Scientist: The target is a DUF1799 domain-containing protein from Pseudomonadota: MEIPPDQVEAVTLFFSLATQWREGFSGRIGLDYAAIRPTAEMAGIELTPDLFRDLRAMETEALKVWSEKRT

The starting antibody Fv, numbered sequentially along each chain, is: VH: QVQLVQSGAEVKKPGASVKVSCKASGYTFTDYPISWVRQAPGQGLEWMGWIFPRLDLTSYNQKLQGRVTMTTDTSTSTAYMELRSLRSDDTAVYYCARGGEGSPFIFEYWGQGTLVTVSS VL: DIVMTQSPDSLAVSLGERATINCKSSQSLLSSLNGKNPLTWYQQKPGQPPKLLIYWASTRASGVPDRFSGSGSGTDFTLTISSLQAEDVAVYYCQSERKLRYTFGQGTKLEIK

Predicted structure:
């Protein structure tokens, strides 16, 4: 998995959201975006547009990796 | 209370593979990534990568160029690091490590190390 | 990639004296988001795994004696041992954390003069 952001906070937030994935019949389909702000606040992380963009890049890459493992 | 216990020393020939295990206890295994770090004799530390068991996601040091695979067995709380196509400069002590307070990347907990010797 | 360079490579200091170890990164470690530096110091004695000393450049880990302190920001960081004890003989490593890569310095060997 290649993760393009270089900020520790983005990776930390991504790990803190490990239980906050929406599930479909064939696996995870995306993060629960409603959980993002509360999780960031509890972790003491300021949620900015740049941080959110980095989080979405990780979400996309994770979905890609999991899809490839199923094939 | 957190413990990381690694498998024993290994001697391998060039071209072979090695798989080192790291059994975790004292915490919820799936909640934390495990990192692998190696140290060649008389040399410094080199980070190899991490695996996050809950998500089965990995990130590897690009210098290892597809020779490393990290896996977990959540039923036994065990992480594995496999290094393929071994060369003599892969001779090192291999450590597993876990983050503590403040960040998953600040390694508070370390395994005891596994010496892997690659010689013809 | 970030290169972490420590100085000196080795250091001999008399018991009770101050030891100073420097760590320089090739790029600033200062986070624009939180103002912190993800710079960590480890101590390693022969035949042992590394032991966490300092994180976020200046925060002492639990159980680490008061004589250990960290300072610096951006590219220049310092580990200071204010009064060297015999048990402080070890190799000391700094570590950066950037772009999901953990880059260690080459190490500084500390000995008793």
């Amino acid at each position: 998995m290649e993760i393009p952001p270089d900020q520790v906070e983005a990776v930390t937030l991504f790990f803190s959201l490990a239980t906050q994935w929406r599930e479909g019949f064939s696996g995870r389909i995306g993060l629960d975006y409603a959980a993002i702000r509360p999780t960031a606040e509890m972790a003491g992380i300021e949620l900015t547009p740049d941080l959110f963009r980095d989080l979405r890049a990780m979400e996309t890459e994770a979905l890609k990796v999991w899809s490839e493992k199923r094939t | 209370q957190v413990q990381l216990v690694q498998s024993g020393a290994e001697v391998k020939k060039p071209g072979a593979s090695v798989k080192v295990s790291c059994k975790a206890s004292g915490y919820t295994f799936t909640d934390y990534p495990i990192s692998w770090v190696r140290q060649a004799p008389g040399q410094g530390l080199e980070w190899m990568g991490w695996i996050f068991p809950r998500l089965d996601l990995t990130s590897y040091n690009q210098k290892l160029q597809g020779r490393v695979t990290m896996t977990t067995d959540t039923s036994t709380s065990t992480a594995y690091m496999e290094l393929r196509s071994l060369r003599s400069d892969d001779t090192a002590v291999y450590y597993c490590a876990r983050g503590g307070e403040g960040s998953p990347f600040i390694f508070e907990y370390w395994g005891q190390g596994t010496l892997v010797t690659v010689s013809s | 990639d970030i290169v972490m360079t420590q100085s000196p490579d080795s250091l001999a200091v008399s018991l009770g004296e101050r030891a100073t170890i420097n760590c320089k990164s090739s790029q600033s470690l200062l986070s624009s988001l939180n103002g912190k530096n993800p710079l960590t110091w480890y101590q390693q004695k022969p035949g042992q795994p590394p032991k966490l000393l300092i994180y976020w450049a200046s925060t002492r880990a639990s159980g680490v004696p008061d004589r250990f302190s960290g300072s610096g920001s951006g590219t220049d960081f310092t580990l200071t041992i204010s009064s060297l004890q015999a048990e402080d003989v070890a190799v000391y490593y700094c570590q950066s954390e950037r772009k999901l890569r953990y880059t260690f310095g080459q190490g500084t060997k500390l000995e008793i003069k």

Colleague: Every structure and binding effect we discuss is computed, not measured.

Scientist: Would heavy P33F be expected to raise or lower binding relative to the starting design?

Colleague: Lower it, most likely. Heavy P33, in CDR-H1, rests against target F15, as do several neighbouring binder side chains. The mutant has no reliable docked structure, but a phenylalanine ring may be too bulky for that shared space. The starting design remains our template.

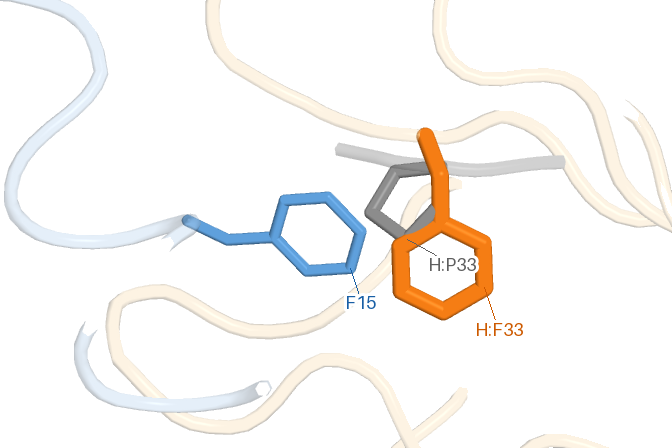
Heavy P33F beside target F15, with the old side chain gray, the new one orange and the target blue. Each close-up shows one of several predicted models, with close polar atoms joined by dashes; some don't hold up in repeat predictions, and the text doesn't count them.

Scientist: Could heavy L57I and S59H, with light L100V, boost predicted binding?

Colleague: No, they likely reduce it. Heavy L57, in CDR-H2, fits among target M1, F14, A62, V65 and W66, while heavy S59 only grazes M1. Light L100, in CDR-L3, meets target I3 and V11. Isoleucine branches nearer the backbone than leucine and might fit that hydrophobic patch poorly, but the docking is uncertain and no single mutation can be blamed.

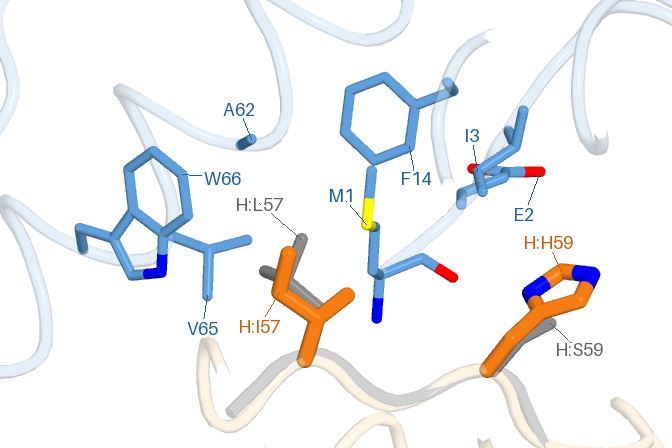
Heavy L57I and S59H with target M1, E2, I3, F14, A62, V65 and W66.

Scientist: How does the mutant with heavy E101T, heavy G102S and light P38L compare with the template?

Colleague: It outperforms it by a wide predicted margin and becomes the new template. The contacts don't explain why. Neither CDR-H3 position touches the target consistently, before or after. In CDR-L1, light 38 gives up its packing on target V8, light L33 loses Q7, and light N34 loses its packing and hydrogen bond with E9. Replacing a glycine and a proline may reshape the loops favorably.

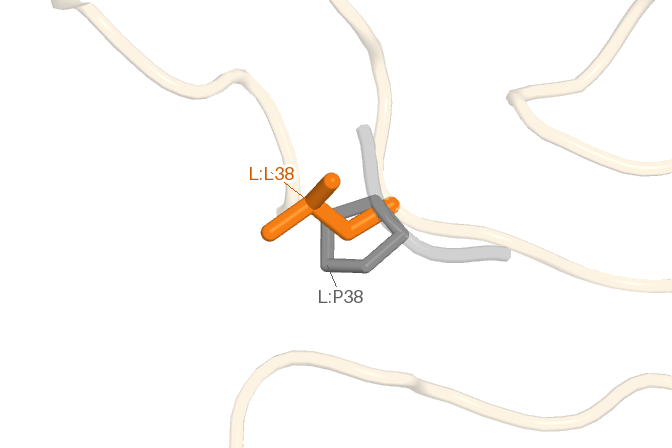
Light P38L, with no target residue close enough to be drawn.

Scientist: Do heavy P33F, G99S and F105T together improve complementarity?

Colleague: No, predicted binding worsens sharply, and the antibody finds no convincing placement. Heavy G99 has no steady target contact, but heavy F105, in CDR-H3, covers target V8, V11 and F15. Threonine offers that helical face much less nonpolar surface. With P33F, two of the side chains around target F15 change at once.

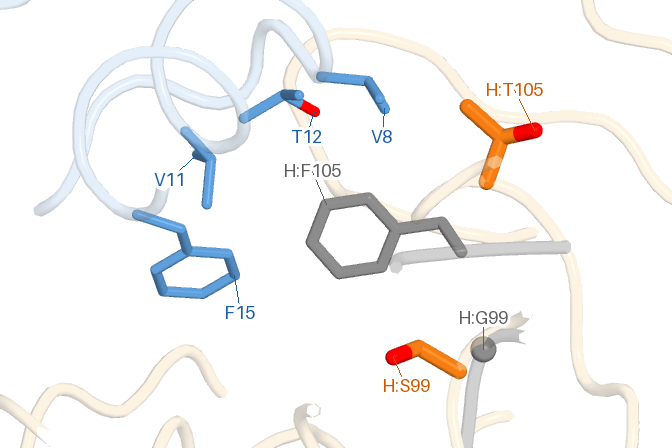
Heavy F105T and G99S with target V8, V11, T12 and F15.

Scientist: Rate heavy P33F with heavy T58S: helps, hurts, or neutral?

Colleague: Hurts badly, in the prediction, and the binding mode is unresolved. Heavy T58 makes a backbone-to-backbone hydrogen bond with target M1, which serine could in principle keep. I suspect P33F more, given its earlier showing, though the serine's own effect is unknown.

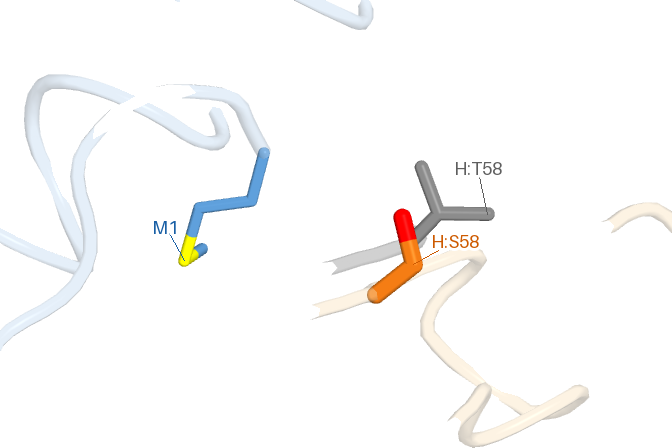
Heavy T58S beside target M1.

Scientist: Does heavy F105T alone enhance modelled binding?

Colleague: No, it is predicted to reduce binding greatly, leaving no dependable pose. This time the effect belongs to one position. Phenylalanine spans target V8, V11 and F15, and a short side chain with a hydroxyl presumably cannot bridge those hydrophobic residues.

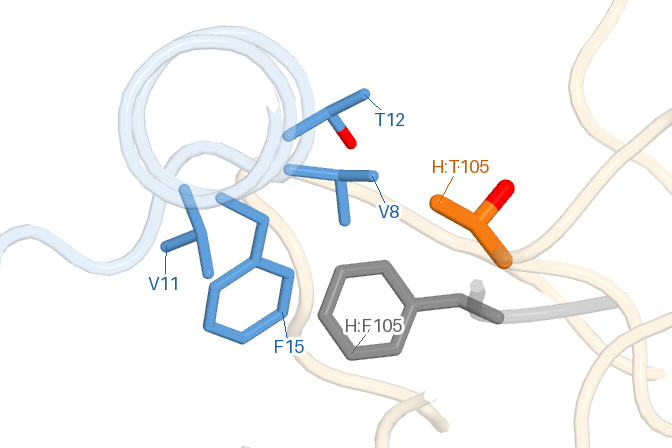
Heavy F105T with target V8, V11, T12 and F15.

Scientist: Would heavy T28G with heavy R54Q be expected to raise or lower binding?

Colleague: Lower it, most likely. Heavy 28 makes no lasting contact as either residue. Heavy R54, in CDR-H2, lies along target A18 and T19 and has a backbone hydrogen bond with target R28. Glutamine keeps that bond and A18 but loses T19, and light L33 picks up target T48. Arginine's longer reach may matter, though the glycine could also loosen CDR-H1.

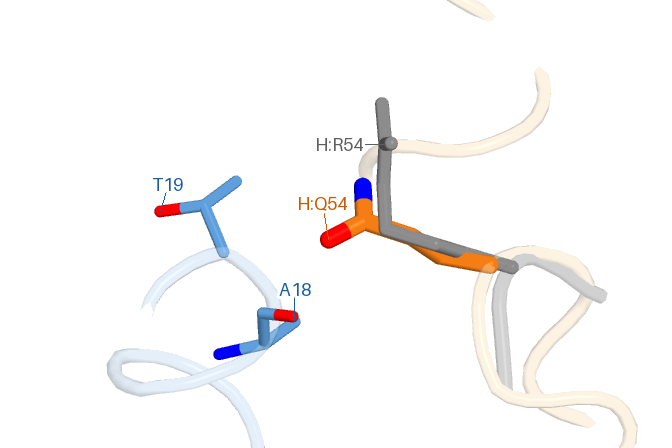
Heavy R54Q with target A18 and T19.

Scientist: Could heavy P33V, R54G and F105D strengthen computed binding?

Colleague: No, they likely weaken it severely, and no clear complex emerges. Glycine removes the side chain that lay on target A18 and T19, and valine alters a contact with target F15. Aspartate puts a charge where phenylalanine covered V8, V11 and F15. Burying a charge there would be costly, although the three effects can't be separated.

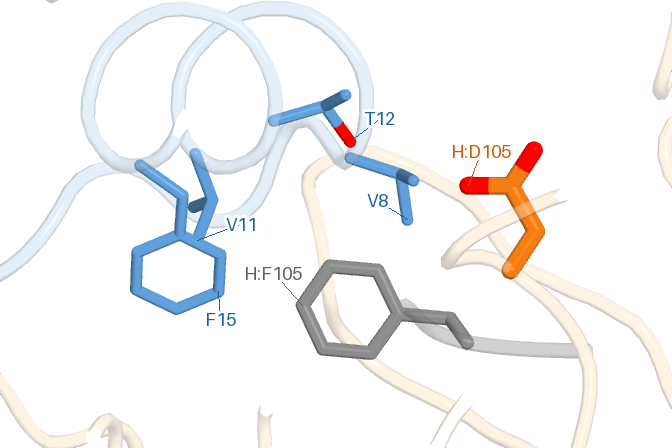
Heavy F105D with target V8, V11, T12 and F15.

Scientist: How does heavy P33F alone compare with the current template?

Colleague: It falls far short in predicted affinity, again without a trustworthy pose. The mutation has now lost by itself on two backgrounds. Proline's compact ring seems to suit target F15, and phenylalanine may both crowd the site and release a useful backbone constraint.

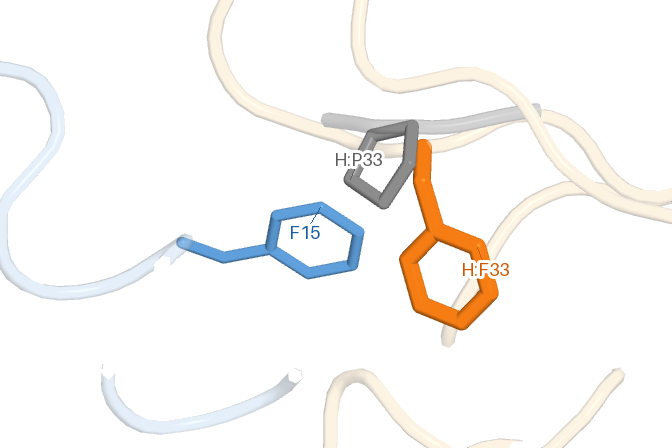
Heavy P33F beside target F15.

Scientist: Do heavy L55I and T58Y improve the fit?

Colleague: No, modelled binding gets much worse, and the antibody's position is uncertain. Heavy L55 nestles against target F14, A18 and W66, with a backbone hydrogen bond to W66. Isoleucine is just as hydrophobic but differently shaped, while a bulky tyrosine might disturb the backbone pairing of heavy 58 with target M1. Either could be responsible.

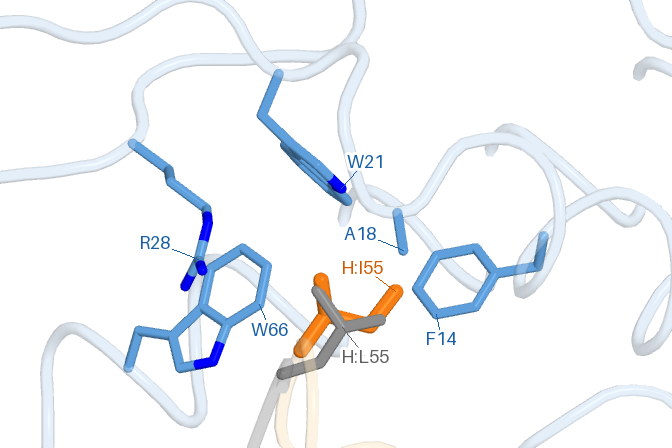
Heavy L55I with target F14, A18, W21, R28 and W66.

Scientist: Is heavy I106Y helpful, harmful or neutral?

Colleague: Very harmful, by prediction. Heavy I106 has no regular target contact and the mutant doesn't dock convincingly, so contacts offer no explanation. It does sit next to heavy F105, and a larger side chain could push that part of CDR-H3 out of position.

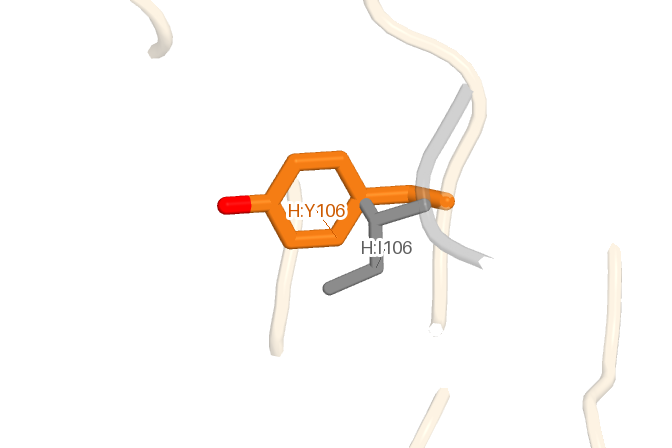
Heavy I106Y, with no target residue near enough to show.

Scientist: Are light E97I and L100V expected to enhance binding?

Colleague: Yes, the predicted gain is large, and this mutant becomes the template. Light 97 just brushes target V8 as either residue. In the outgoing template, light L100 packs against target D6 and V11 and forms a backbone hydrogen bond with D6. Valine retains only the D6 packing, while heavy L57 gains contact with target M1.

Those changes hardly account for the gain. Removing a negative charge near V8 and the acidic D6 and E9 may help, but neither mutation appears alone. L100V was also in an earlier losing mutant, so a group's result says little about each member.

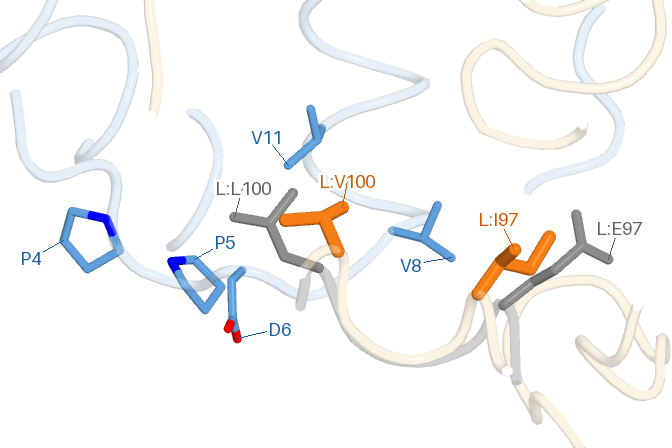
Light L100V and E97I with target P4, P5, D6, V8 and V11.

Scientist: Are heavy D56N and S59D, with light L33V, predicted to raise or lower binding?

Colleague: Lower it greatly, most likely, with no settled pose. Heavy D56 forms a salt bridge and a backbone hydrogen bond with target K69, and neutral asparagine cannot make the salt bridge. Heavy S59D adds a charge near target M1. Light L33V shortens a residue that leans on target E9 and pairs its backbone with E46. The lost charge pair is one plausible cause among the three.

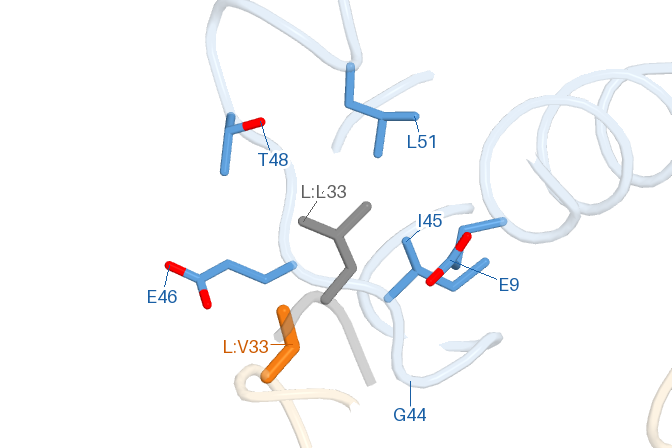
Light L33V with target E9, G44, I45, E46, T48 and L51.

Scientist: Could heavy F52H boost predicted binding?

Colleague: Yes, it likely does, and it is carried into the template. Heavy F52, in CDR-H2, touches target F15 and A18, whereas histidine keeps only F15. A smaller, more polar ring may sit more comfortably there while preserving the aromatic contact, though no new interaction appears to explain the gain.

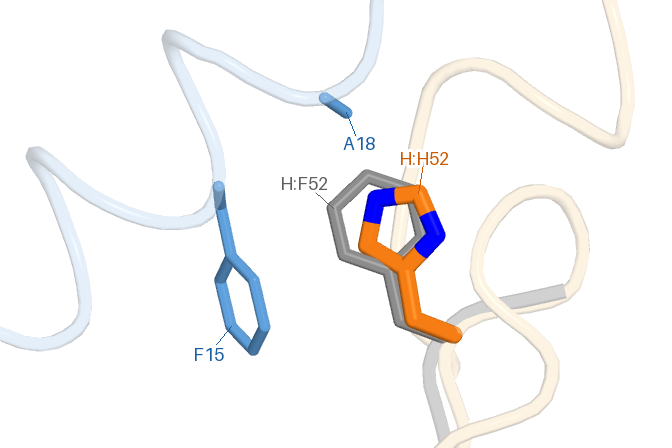
Heavy F52H with target F15 and A18.

Scientist: How does heavy D56E compare with the template in computed affinity?

Colleague: It matches it closely in the prediction, so the template keeps aspartate. Glutamate preserves both the salt bridge and the backbone hydrogen bond with target K69. Lysine's flexible side chain can probably accommodate an acid of either length.

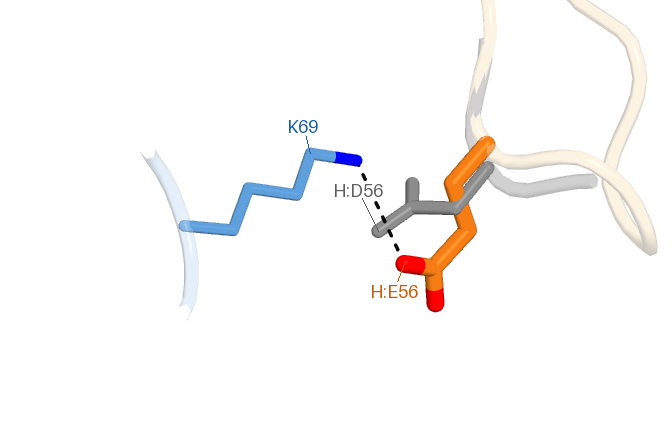
Heavy D56E beside target K69.

Scientist: Do heavy R54N and L57N, with light S31T, improve complementarity?

Colleague: No, computed binding falls steeply, and no reliable arrangement is found. Heavy L57N puts a polar amide into the patch formed by target M1, F14, A62, V65 and W66. Heavy R54N shortens the reach toward target A18 and T19, and light S31T adds a methyl beside a hydrogen bond to target E9. The leucine's loss looks costliest chemically, but it isn't isolated.

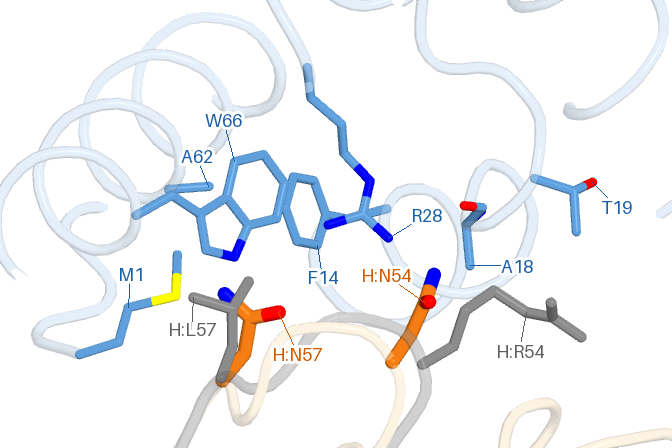
Heavy L57N and R54N with target M1, F14, A18, T19, R28, A62 and W66.

Scientist: Rate heavy L55I, P104L and F105G: helps, hurts, or neutral?

Colleague: Hurts heavily, as modelled, and the docking is undefined. Heavy P104 sits on target T12 and F15, and heavy F105 on V8, V11 and F15. Losing proline's rigidity and the whole aromatic ring probably dismantles the grip of CDR-H3. L55I also reshapes the contact with target F14, A18 and W66.

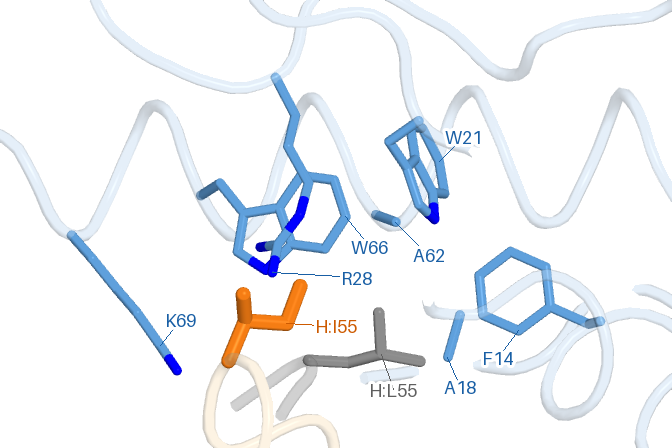
Heavy L55I with target F14, A18, W21, R28, A62, W66 and K69.

Scientist: Do heavy L55V and T58K, with light L38K, enhance modelled binding?

Colleague: No, predicted binding drops a long way, and the antibody shifts on the target. Heavy V55 touches target A62 instead of F14, A18 and W66, and heavy R54 loses target A18, T19 and R28.

New contacts do form. Heavy K58 keeps its backbone bond with target M1, adds one with I3 and packs against E2. Light 38, which scarcely reached target V8 and E9, now makes a salt bridge with E9 and touches G44. Heavy W50, D56 and L57 gain target V11, M1 and M58, respectively. Apparently these don't repay the loss of the original CDR-H2 fit.

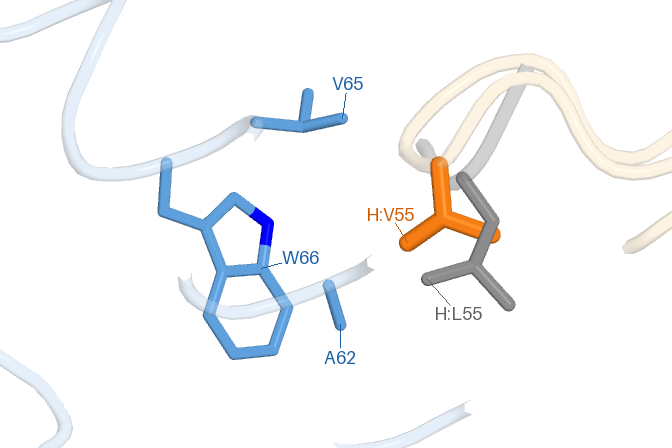
Heavy L55V with target A62, V65 and W66.

Scientist: Which design is best overall?

Colleague: The template with heavy F52H, E101T and G102S and light P38L, E97I and L100V. It is predicted to bind far better than the start, with a confidently modelled interface.

Its sequence is: VH: QVQLVQSGAEVKKPGASVKVSCKASGYTFTDYPISWVRQAPGQGLEWMGWIHPRLDLTSYNQKLQGRVTMTTDTSTSTAYMELRSLRSDDTAVYYCARGGTSSPFIFEYWGQGTLVTVSS VL: DIVMTQSPDSLAVSLGERATINCKSSQSLLSSLNGKNLLTWYQQKPGQPPKLLIYWASTRASGVPDRFSGSGSGTDFTLTISSLQAEDVAVYYCQSIRKVRYTFGQGTKLEIK

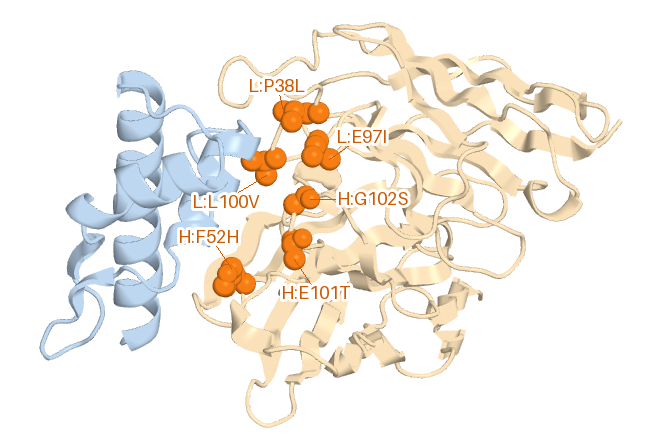
The whole final complex, with the target pale blue, the binder pale orange and side chains that differ from the start as orange spheres.

Scientist: What does this target want from a binder?

Colleague: The predictions favor close, mostly nonpolar packing around target F15, supplied by heavy P33, W50, H52, P104 and F105. Single mutations support proline over phenylalanine at heavy 33, histidine over phenylalanine at heavy 52, and phenylalanine over threonine at heavy 105, which also covers target V8 and V11.

They favor leucines at heavy 55 and 57 against target F14 and W66, and arginine at heavy 54 along target A18 and T19, though that evidence comes from combined mutations. Either acid at heavy 56 serves target K69. In the final model, heavy T58 pairs its backbone with target M1, light S31 hydrogen bonds to target E9, light K99 forms a salt bridge with target D6, and light V100 meets target I3 and D6.

The predictions argue against crowding target F15, putting small or polar residues on the hydrophobic patches, and trading the CDR-H2 fit for peripheral contacts. Loop residues with little direct contact also deserve attention: they change in both large predicted gains, yet tyrosine at heavy 106 is one to avoid.